Researcher: The surface to cover is a long, largely hydrophobic face formed by the helices of an ESAT-6-like protein from Streptomyces.

The target sequence is: MPTSGYSYSTDDVRNGASILLSNHAAFLDEINSLENQVLQSTSGWQGASGDAFRLTIQNIRKHLDETARGIEMTSQHLSALADDVEEEDSATAGRFQQLG

The starting minibinder, 94 residues long, is: MSDKELKKIAKKLRRILIRQFFQKILQKKQLAKFRGTPFEEVKEEEKEDVDRFERKVEKYFKTNIEKDGQDNEFLKRFYENLKEIIKEKREMVE

The predicted pose of the binder on its target:
Amino acid sequence: MPTSGYSYSTDDVRNGASILLSNHAAFLDEINSLENQVLQSTSGWQGASGDAFRLTIQNIRKHLDETARGIEMTSQHLSALADDVEEEDSATAGRFQQLG
Amino acid sequence: MSDKELKKIAKKLRRILIRQFFQKILQKKQLAKFRGTPFEEVKEEEKEDVDRFERKVEKYFKTNIEKDGQDNEFLKRFYENLKEIIKEKREMVE
Repeated sequence: MPTSGYSYSTDDVRNGASILLSNHAAFLDEINSLENQVLQSTSGWQGASGDAFRLTIQNIRKHLDETARGIEMTSQHLSALADDVEEEDSATAGRFQQLG
Repeated sequence: MSDKELKKIAKKLRRILIRQFFQKILQKKQLAKFRGTPFEEVKEEEKEDVDRFERKVEKYFKTNIEKDGQDNEFLKRFYENLKEIIKEKREMVE
């Protein structure tokens, strides 16, 4: 267990990123379910008002997709930070192997 | 489309928007903790995001309801549900 005086662990960072990615997939499922429900519920609703409702849902869907991509990117940043810490630990271990 | 169907759609939409927003805030809090930046910066960023979402929603409804000039009681009720969701998001970052 490497400890260099800083109190957080790469396992905690990776676990947080994994939870975020799992929640992201669940949100995508819920978004798809919502859009399918809208299509079913409005199939007989024709005209400008029905088109406006469906288009509003599509625009909200785009907002949700943008937020989901942002969450995904932040999860990648967290994983990259964990990777950087682990690379520093491995480099330190390699230098000690040269001594033995 | 019935009032019951509208309420189901609005309820599901509220759940998705609020949970996703809450997760985004938690994620940014974790990143800020790791970088040593204050959580208040996260709150200010998310207040601005809520304001942007509200502006998009208002622009869309003004474009589609006011231009049509027709009685769109259903769209008005749906818009009121969205305003309640926006109020709830705003309370989370206050």

How are changes to the binder judged?

Modeller: Every structure and outcome comes from a computed model of the complex, and none is measured. Each variant is built on the best design so far, the incumbent, and compared with it.

Researcher: What do M1E and F34L do?

Modeller: M1 rests against target S41, T42, W45 and F53, and F34 against target V13 and L81. This variant ranks worse. The glutamate only grazes W45, and the leucine keeps just L81. Lost hydrophobic cover at either site could be responsible.

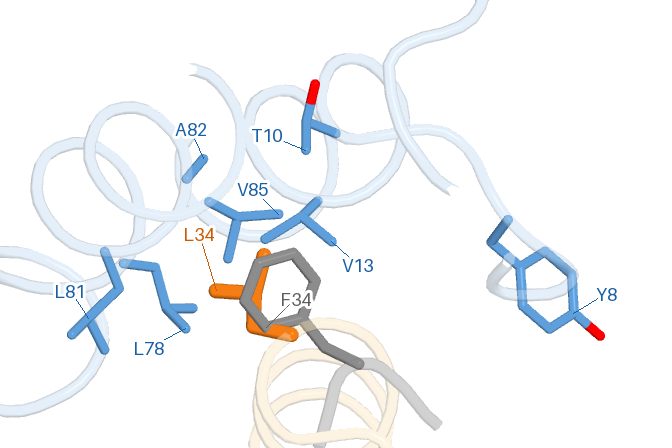
F34L near target V13 and L81, with the old side chain gray, the new one orange and target residues blue. The close-ups each come from a single predicted structure, whose polar contacts are dashed; some don't hold up in repeat predictions, and the text doesn't count them.

Researcher: What about Q27L, N64L and L82Y?

Modeller: Q27 touches target L20, I71 and T74, and hydrogen-bonds to S75 and the I71 backbone. N64 meets target A52, and L82 target I60. Computed binding goes down sharply. The new side chains keep that packing, but position 27 loses its hydrogen bonds. No single change can be blamed.

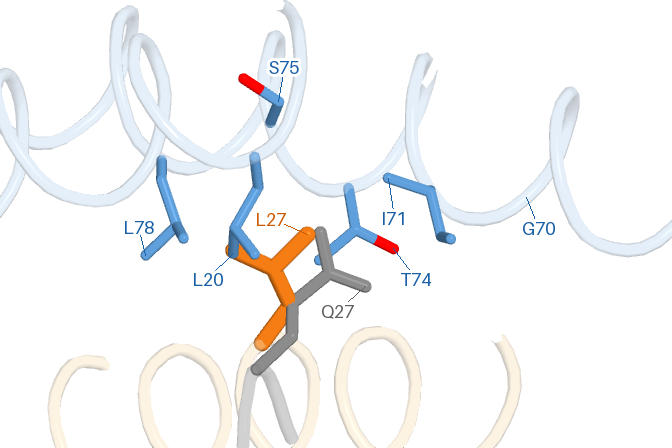
Q27L beside target L20, I71, T74 and S75.

Researcher: And Q27L with Y60W?

Modeller: Q27 starts as before, and Y60, in binder helix 2, lies against target L55. The variant ranks better and becomes the incumbent. The leucine again keeps the packing without the hydrogen bonds, while the tryptophan touches and hydrogen-bonds to target T56. Leucine evidently fits, so the previous drop may stem from N64L or L82Y.

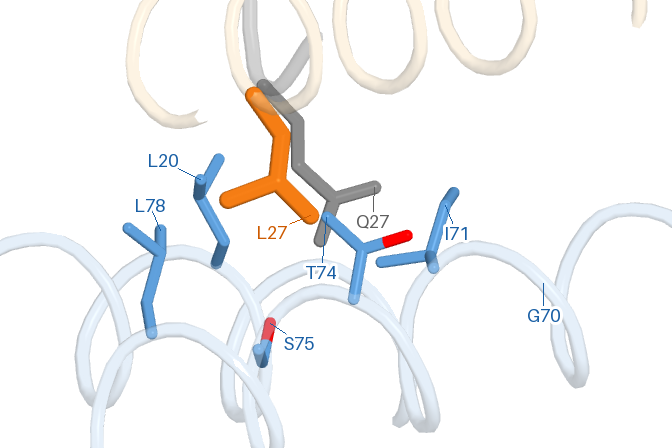
Q27L among target L20, I71, T74 and L78.

Researcher: How do K12R and F34Y fare?

Modeller: K12 hydrogen-bonds to target S33 and touches L34; F34 covers target Y8, V13, L81 and V85. The ranking hardly moves, so the incumbent stays. Arginine adds a hydrogen bond to target Q37, and tyrosine trades target V85 for L78. Both preserve the old chemistry, which may explain the tie.

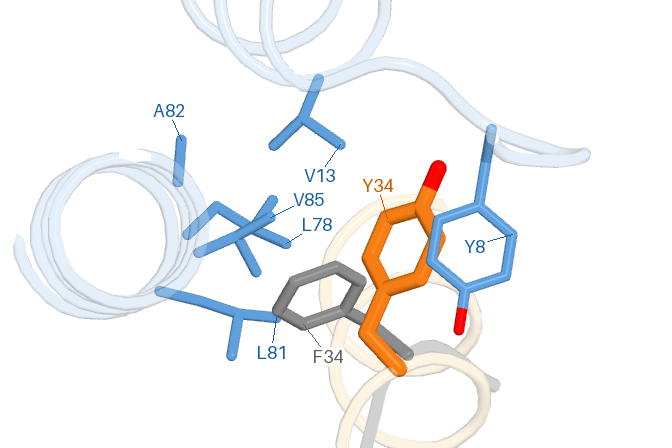
F34Y near target Y8, V13, L78 and L81.

Researcher: What happens with K8R, D71N and F78Q?

Modeller: K8 brushes target Q37, D71 has no stable partner, and F78, in binder helix 3, covers target F53, T56, I57 and I60. The predicted effect is strongly negative. The model cannot place the binder reliably, so new contacts are unknown. Putting polar glutamine on that hydrophobic patch is a plausible cause.

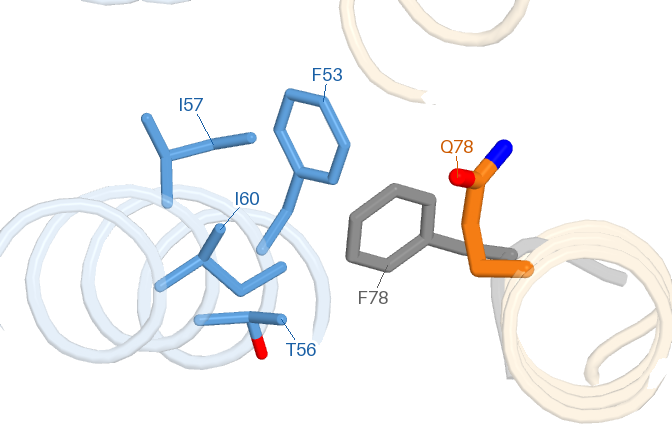
F78Q with target F53, T56, I57 and I60.

Researcher: And K33F with N64I?

Modeller: K33 touches target Y8, and N64 target A52. Computed binding is about level, and neither change is kept. Phenylalanine finds no lasting contact, while isoleucine stays on A52. Binder R19 loses its salt bridge to target E30, so the contacts don't readily explain the tie.

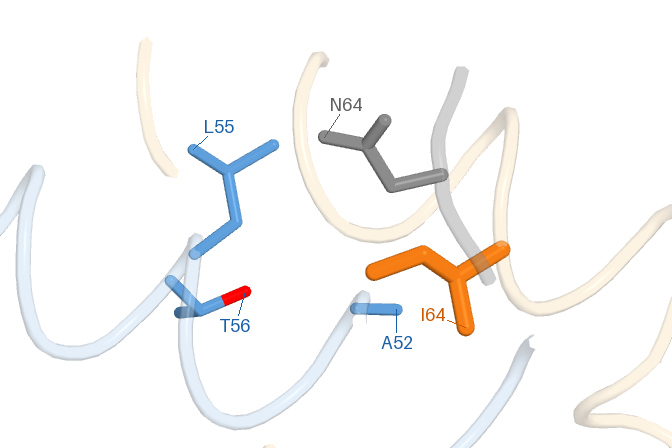
N64I beside target A52, L55 and T56.

Researcher: What about K33I and W60L?

Modeller: K33 meets target Y8, and W60 hydrogen-bonds to target T56. This variant scores alongside the incumbent, which stays. Isoleucine keeps Y8, and leucine shifts to target L55 and N59, suggesting that the tryptophan's hydrogen bond is dispensable.

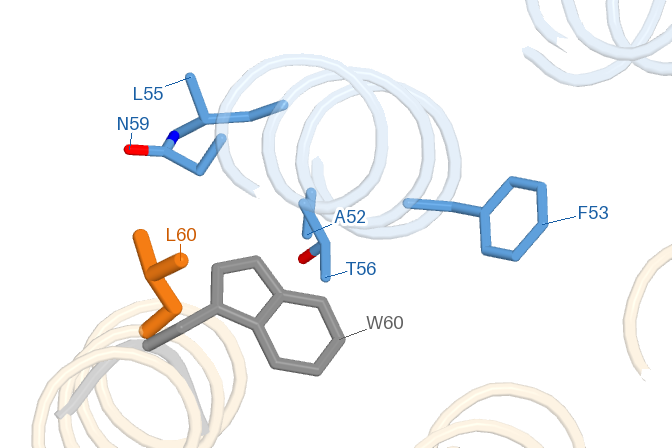
W60L near target L55, T56 and N59.

Researcher: What do R15K, K24M and L26W do?

Modeller: In binder helix 1, R15 grazes target E30, K24 lies against target T67 and I71, and L26 has no steady partner. Computed binding goes up, and all three carry forward. K15 makes no stable contact, methionine meets target G70 and I71, and tryptophan reaches target G16, L20 and L78. Added hydrophobic burial probably helps, though no change is isolated.

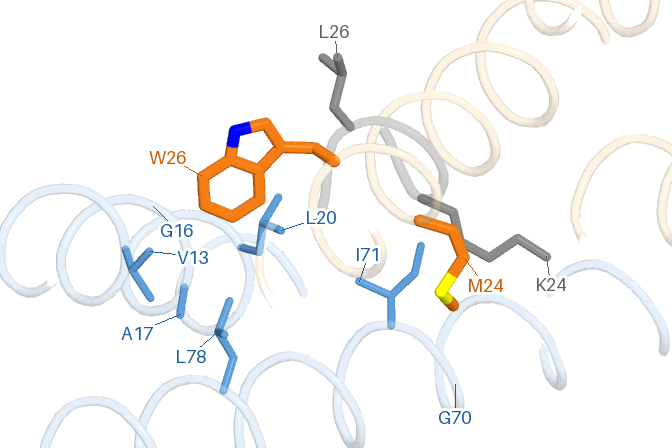
K24M and L26W with target G16, L20, G70, I71 and L78.

Researcher: And L27E with L75F?

Modeller: L27 sits among target L20, I71, T74 and S75; L75 touches target A52 and F53. The variant scores far below the incumbent. Of those partners, glutamate retains only L20, and phenylalanine only F53. Burying a charge in the largely nonpolar site around position 27 is probably costly.

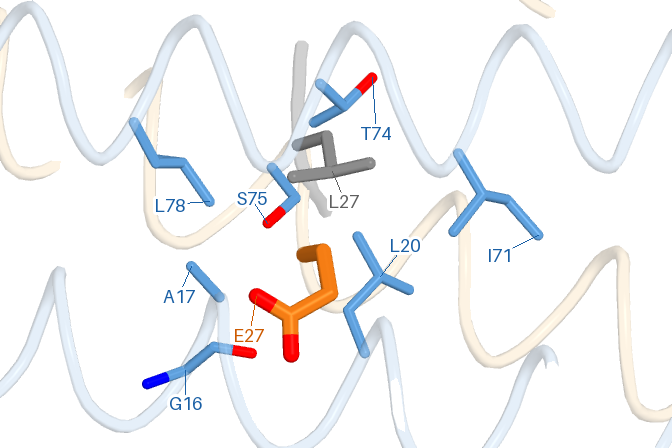
L27E beside target L20, I71, T74 and S75.

Researcher: How do L31E and F34Y fare?

Modeller: L31 touches target L78, while F34 spans target V13, L78, L81, A82 and V85. The pair ranks worse. Glutamate moves to target L81, tyrosine meets target Y8, V13 and V85, and binder W26 also loses L78. Since F34Y appears in an earlier neutral variant, the new charge is the likelier cause.

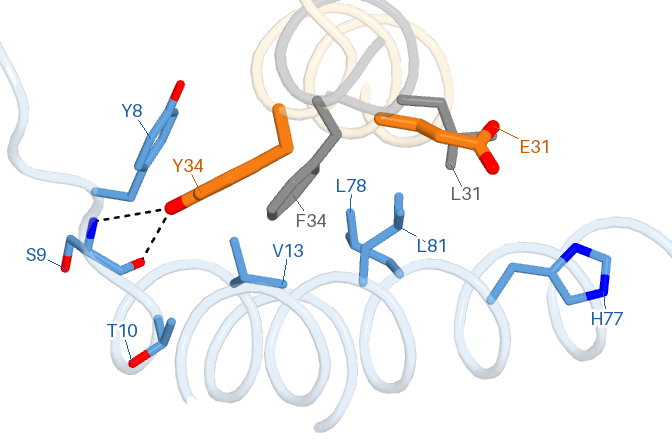
F34Y and L31E near target Y8, V13, L78 and L81.

Researcher: What about K12M and K67I?

Modeller: K12 hydrogen-bonds to target S33 and Q37, and K67, in a binder loop, skims target L55. The predicted effect is positive, making this the incumbent. Methionine lies along target S33, L34 and Q37, and isoleucine touches target A48. Nonpolar packing at one or both sites seems to outweigh the lost hydrogen bonds.

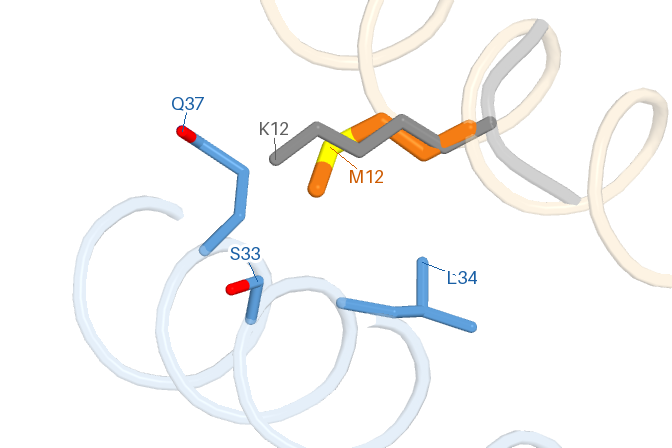
K12M beside target S33, L34 and Q37.

Researcher: And F34R with K56S?

Modeller: F34 covers target Y8, V13, L78, L81, A82 and V85; K56 lightly contacts target H63 and E66. By the model, this variant is less likely to bind. Arginine keeps only V13 and V85, and serine has no steady partner. The hydrophobic patch probably suits an aromatic ring better than a charge.

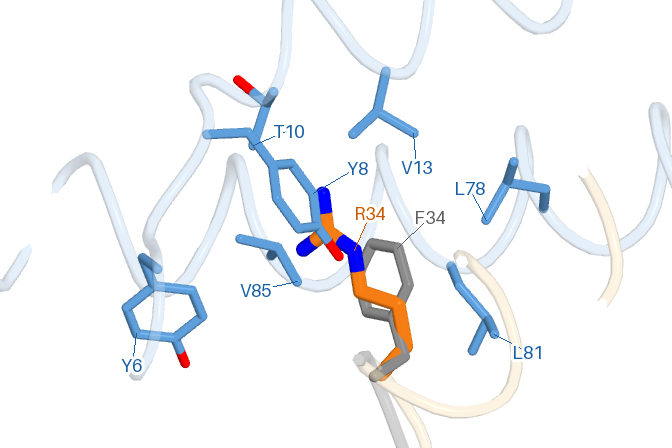
F34R among target Y8, V13, L81 and V85.

Researcher: What happens with I9F, L13P and Q20E?

Modeller: I9 touches target V38, and L13 target L34, I60 and L64. Q20 meets target F27, T67 and I71 and hydrogen-bonds to the L64 backbone. Computed binding goes down steeply, and no reliable arrangement emerges. Proline may disrupt binder helix 1, and glutamate cannot donate that hydrogen bond, but the effects can't be separated.

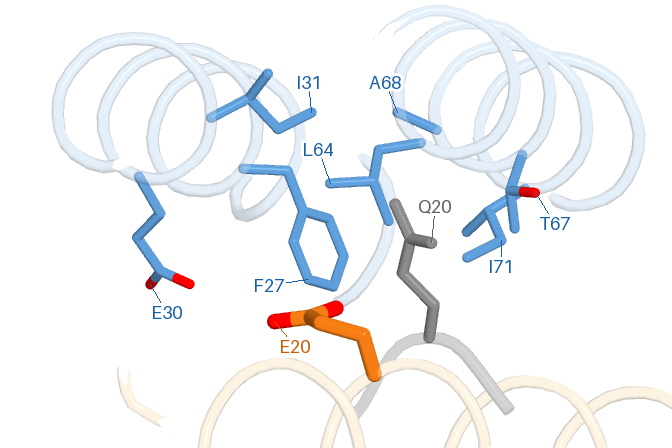
Q20E, laid onto the earlier design's pose, near target F27, L64, T67 and I71.

Researcher: What do K8N and L27W do?

Modeller: K8 now hydrogen-bonds to target Q37, and L27 occupies its site by target L20, I71, T74 and S75. The variant ranks far worse. Asparagine scarcely reaches Q37, while tryptophan lies against target G16, I19, L20 and L78, and binder Q20 loses its backbone hydrogen bond. The ring may be too large for leucine's site.

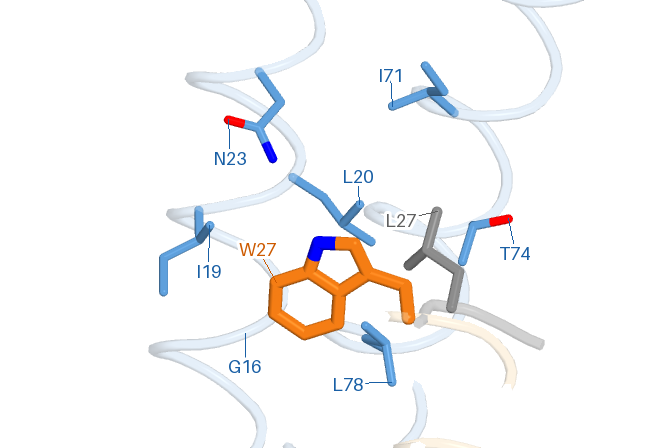
L27W with target G16, I19, L20, I71 and L78.

Researcher: And Q20N with W26S?

Modeller: Q20 reaches target F27, T67, I71 and the L64 backbone; W26 covers target G16, L20 and L78. This scores far below the incumbent. Asparagine keeps only F27, and serine makes no stable contact. Both are probably too short to span the gap.

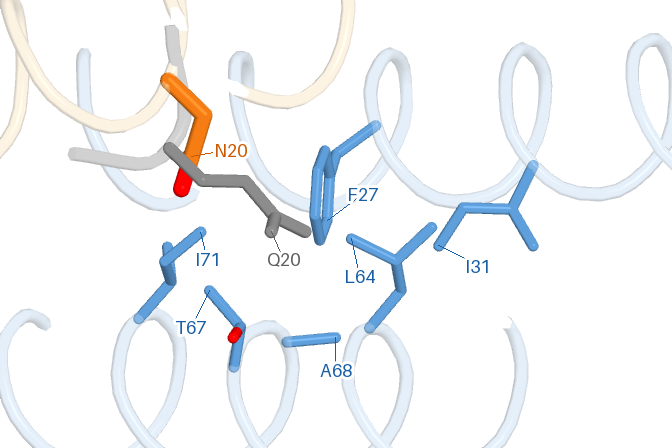
Q20N near target F27, L64, T67 and I71.

Researcher: How do M12F and F34H fare?

Modeller: M12 lies along target S33, L34 and Q37, and F34 covers the patch around target V13 and L81. The predicted effect is large and negative. The new phenylalanine keeps methionine's partners and adds target E30, but histidine retains only L81. Uncovering that patch may matter, as may extra bulk at position 12.

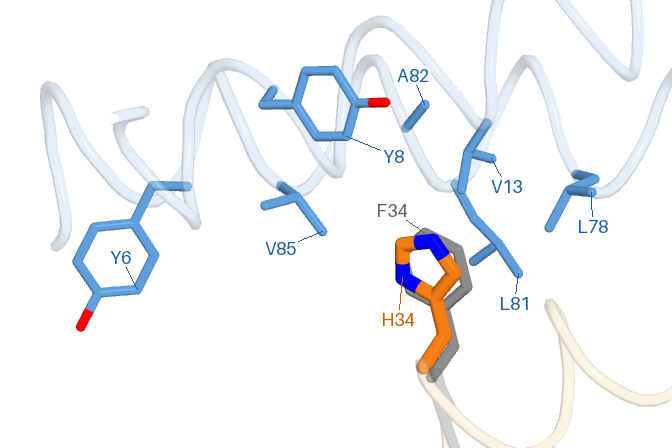
F34H among target Y8, V13, L78, L81 and V85.

Researcher: Which design ranks best overall?

Modeller: The one carrying K12M, R15K, K24M, L26W, Q27L, Y60W and K67I. It ranks far better than the start, with a confidently predicted interface.

Its sequence is: MSDKELKKIAKMLRKILIRQFFQMIWLKKQLAKFRGTPFEEVKEEEKEDVDRFERKVEKWFKTNIEIDGQDNEFLKRFYENLKEIIKEKREMVE

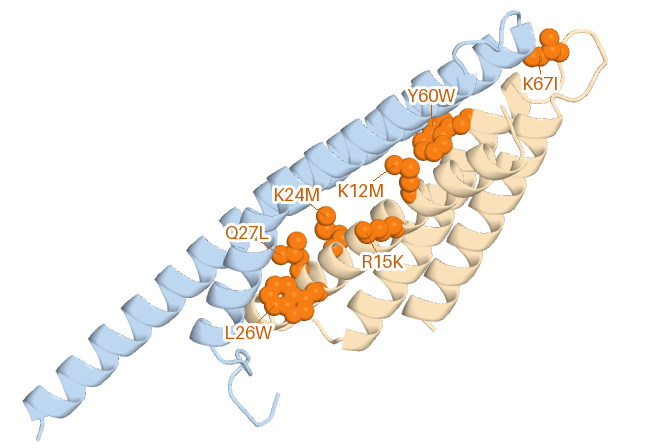
The final complex, with the target pale blue, the binder pale orange and side chains that differ from the start as orange spheres.

Researcher: So what does this target want from a binder?

Modeller: The predictions favor a hydrophobic stripe along binder helix 1: I9, M12, L13, I16, M24, W26, a medium-sized L27, L31 and an aromatic F34. Within it, Q20 offers a donor long enough to reach the target backbone, while K8 and R19 pair with target Q37 and E30. Binder L75 and F78 cover the patch around target F53, and positions 33 and 60 appear more tolerant.

Since the changes come in groups, individual lessons remain inferences. The predictions argue against charge at binder positions 27, 31 and 34, a bulky ring at 27, shorter side chains at 20 and 26, histidine at 34, glutamine at 78 and proline within helix 1.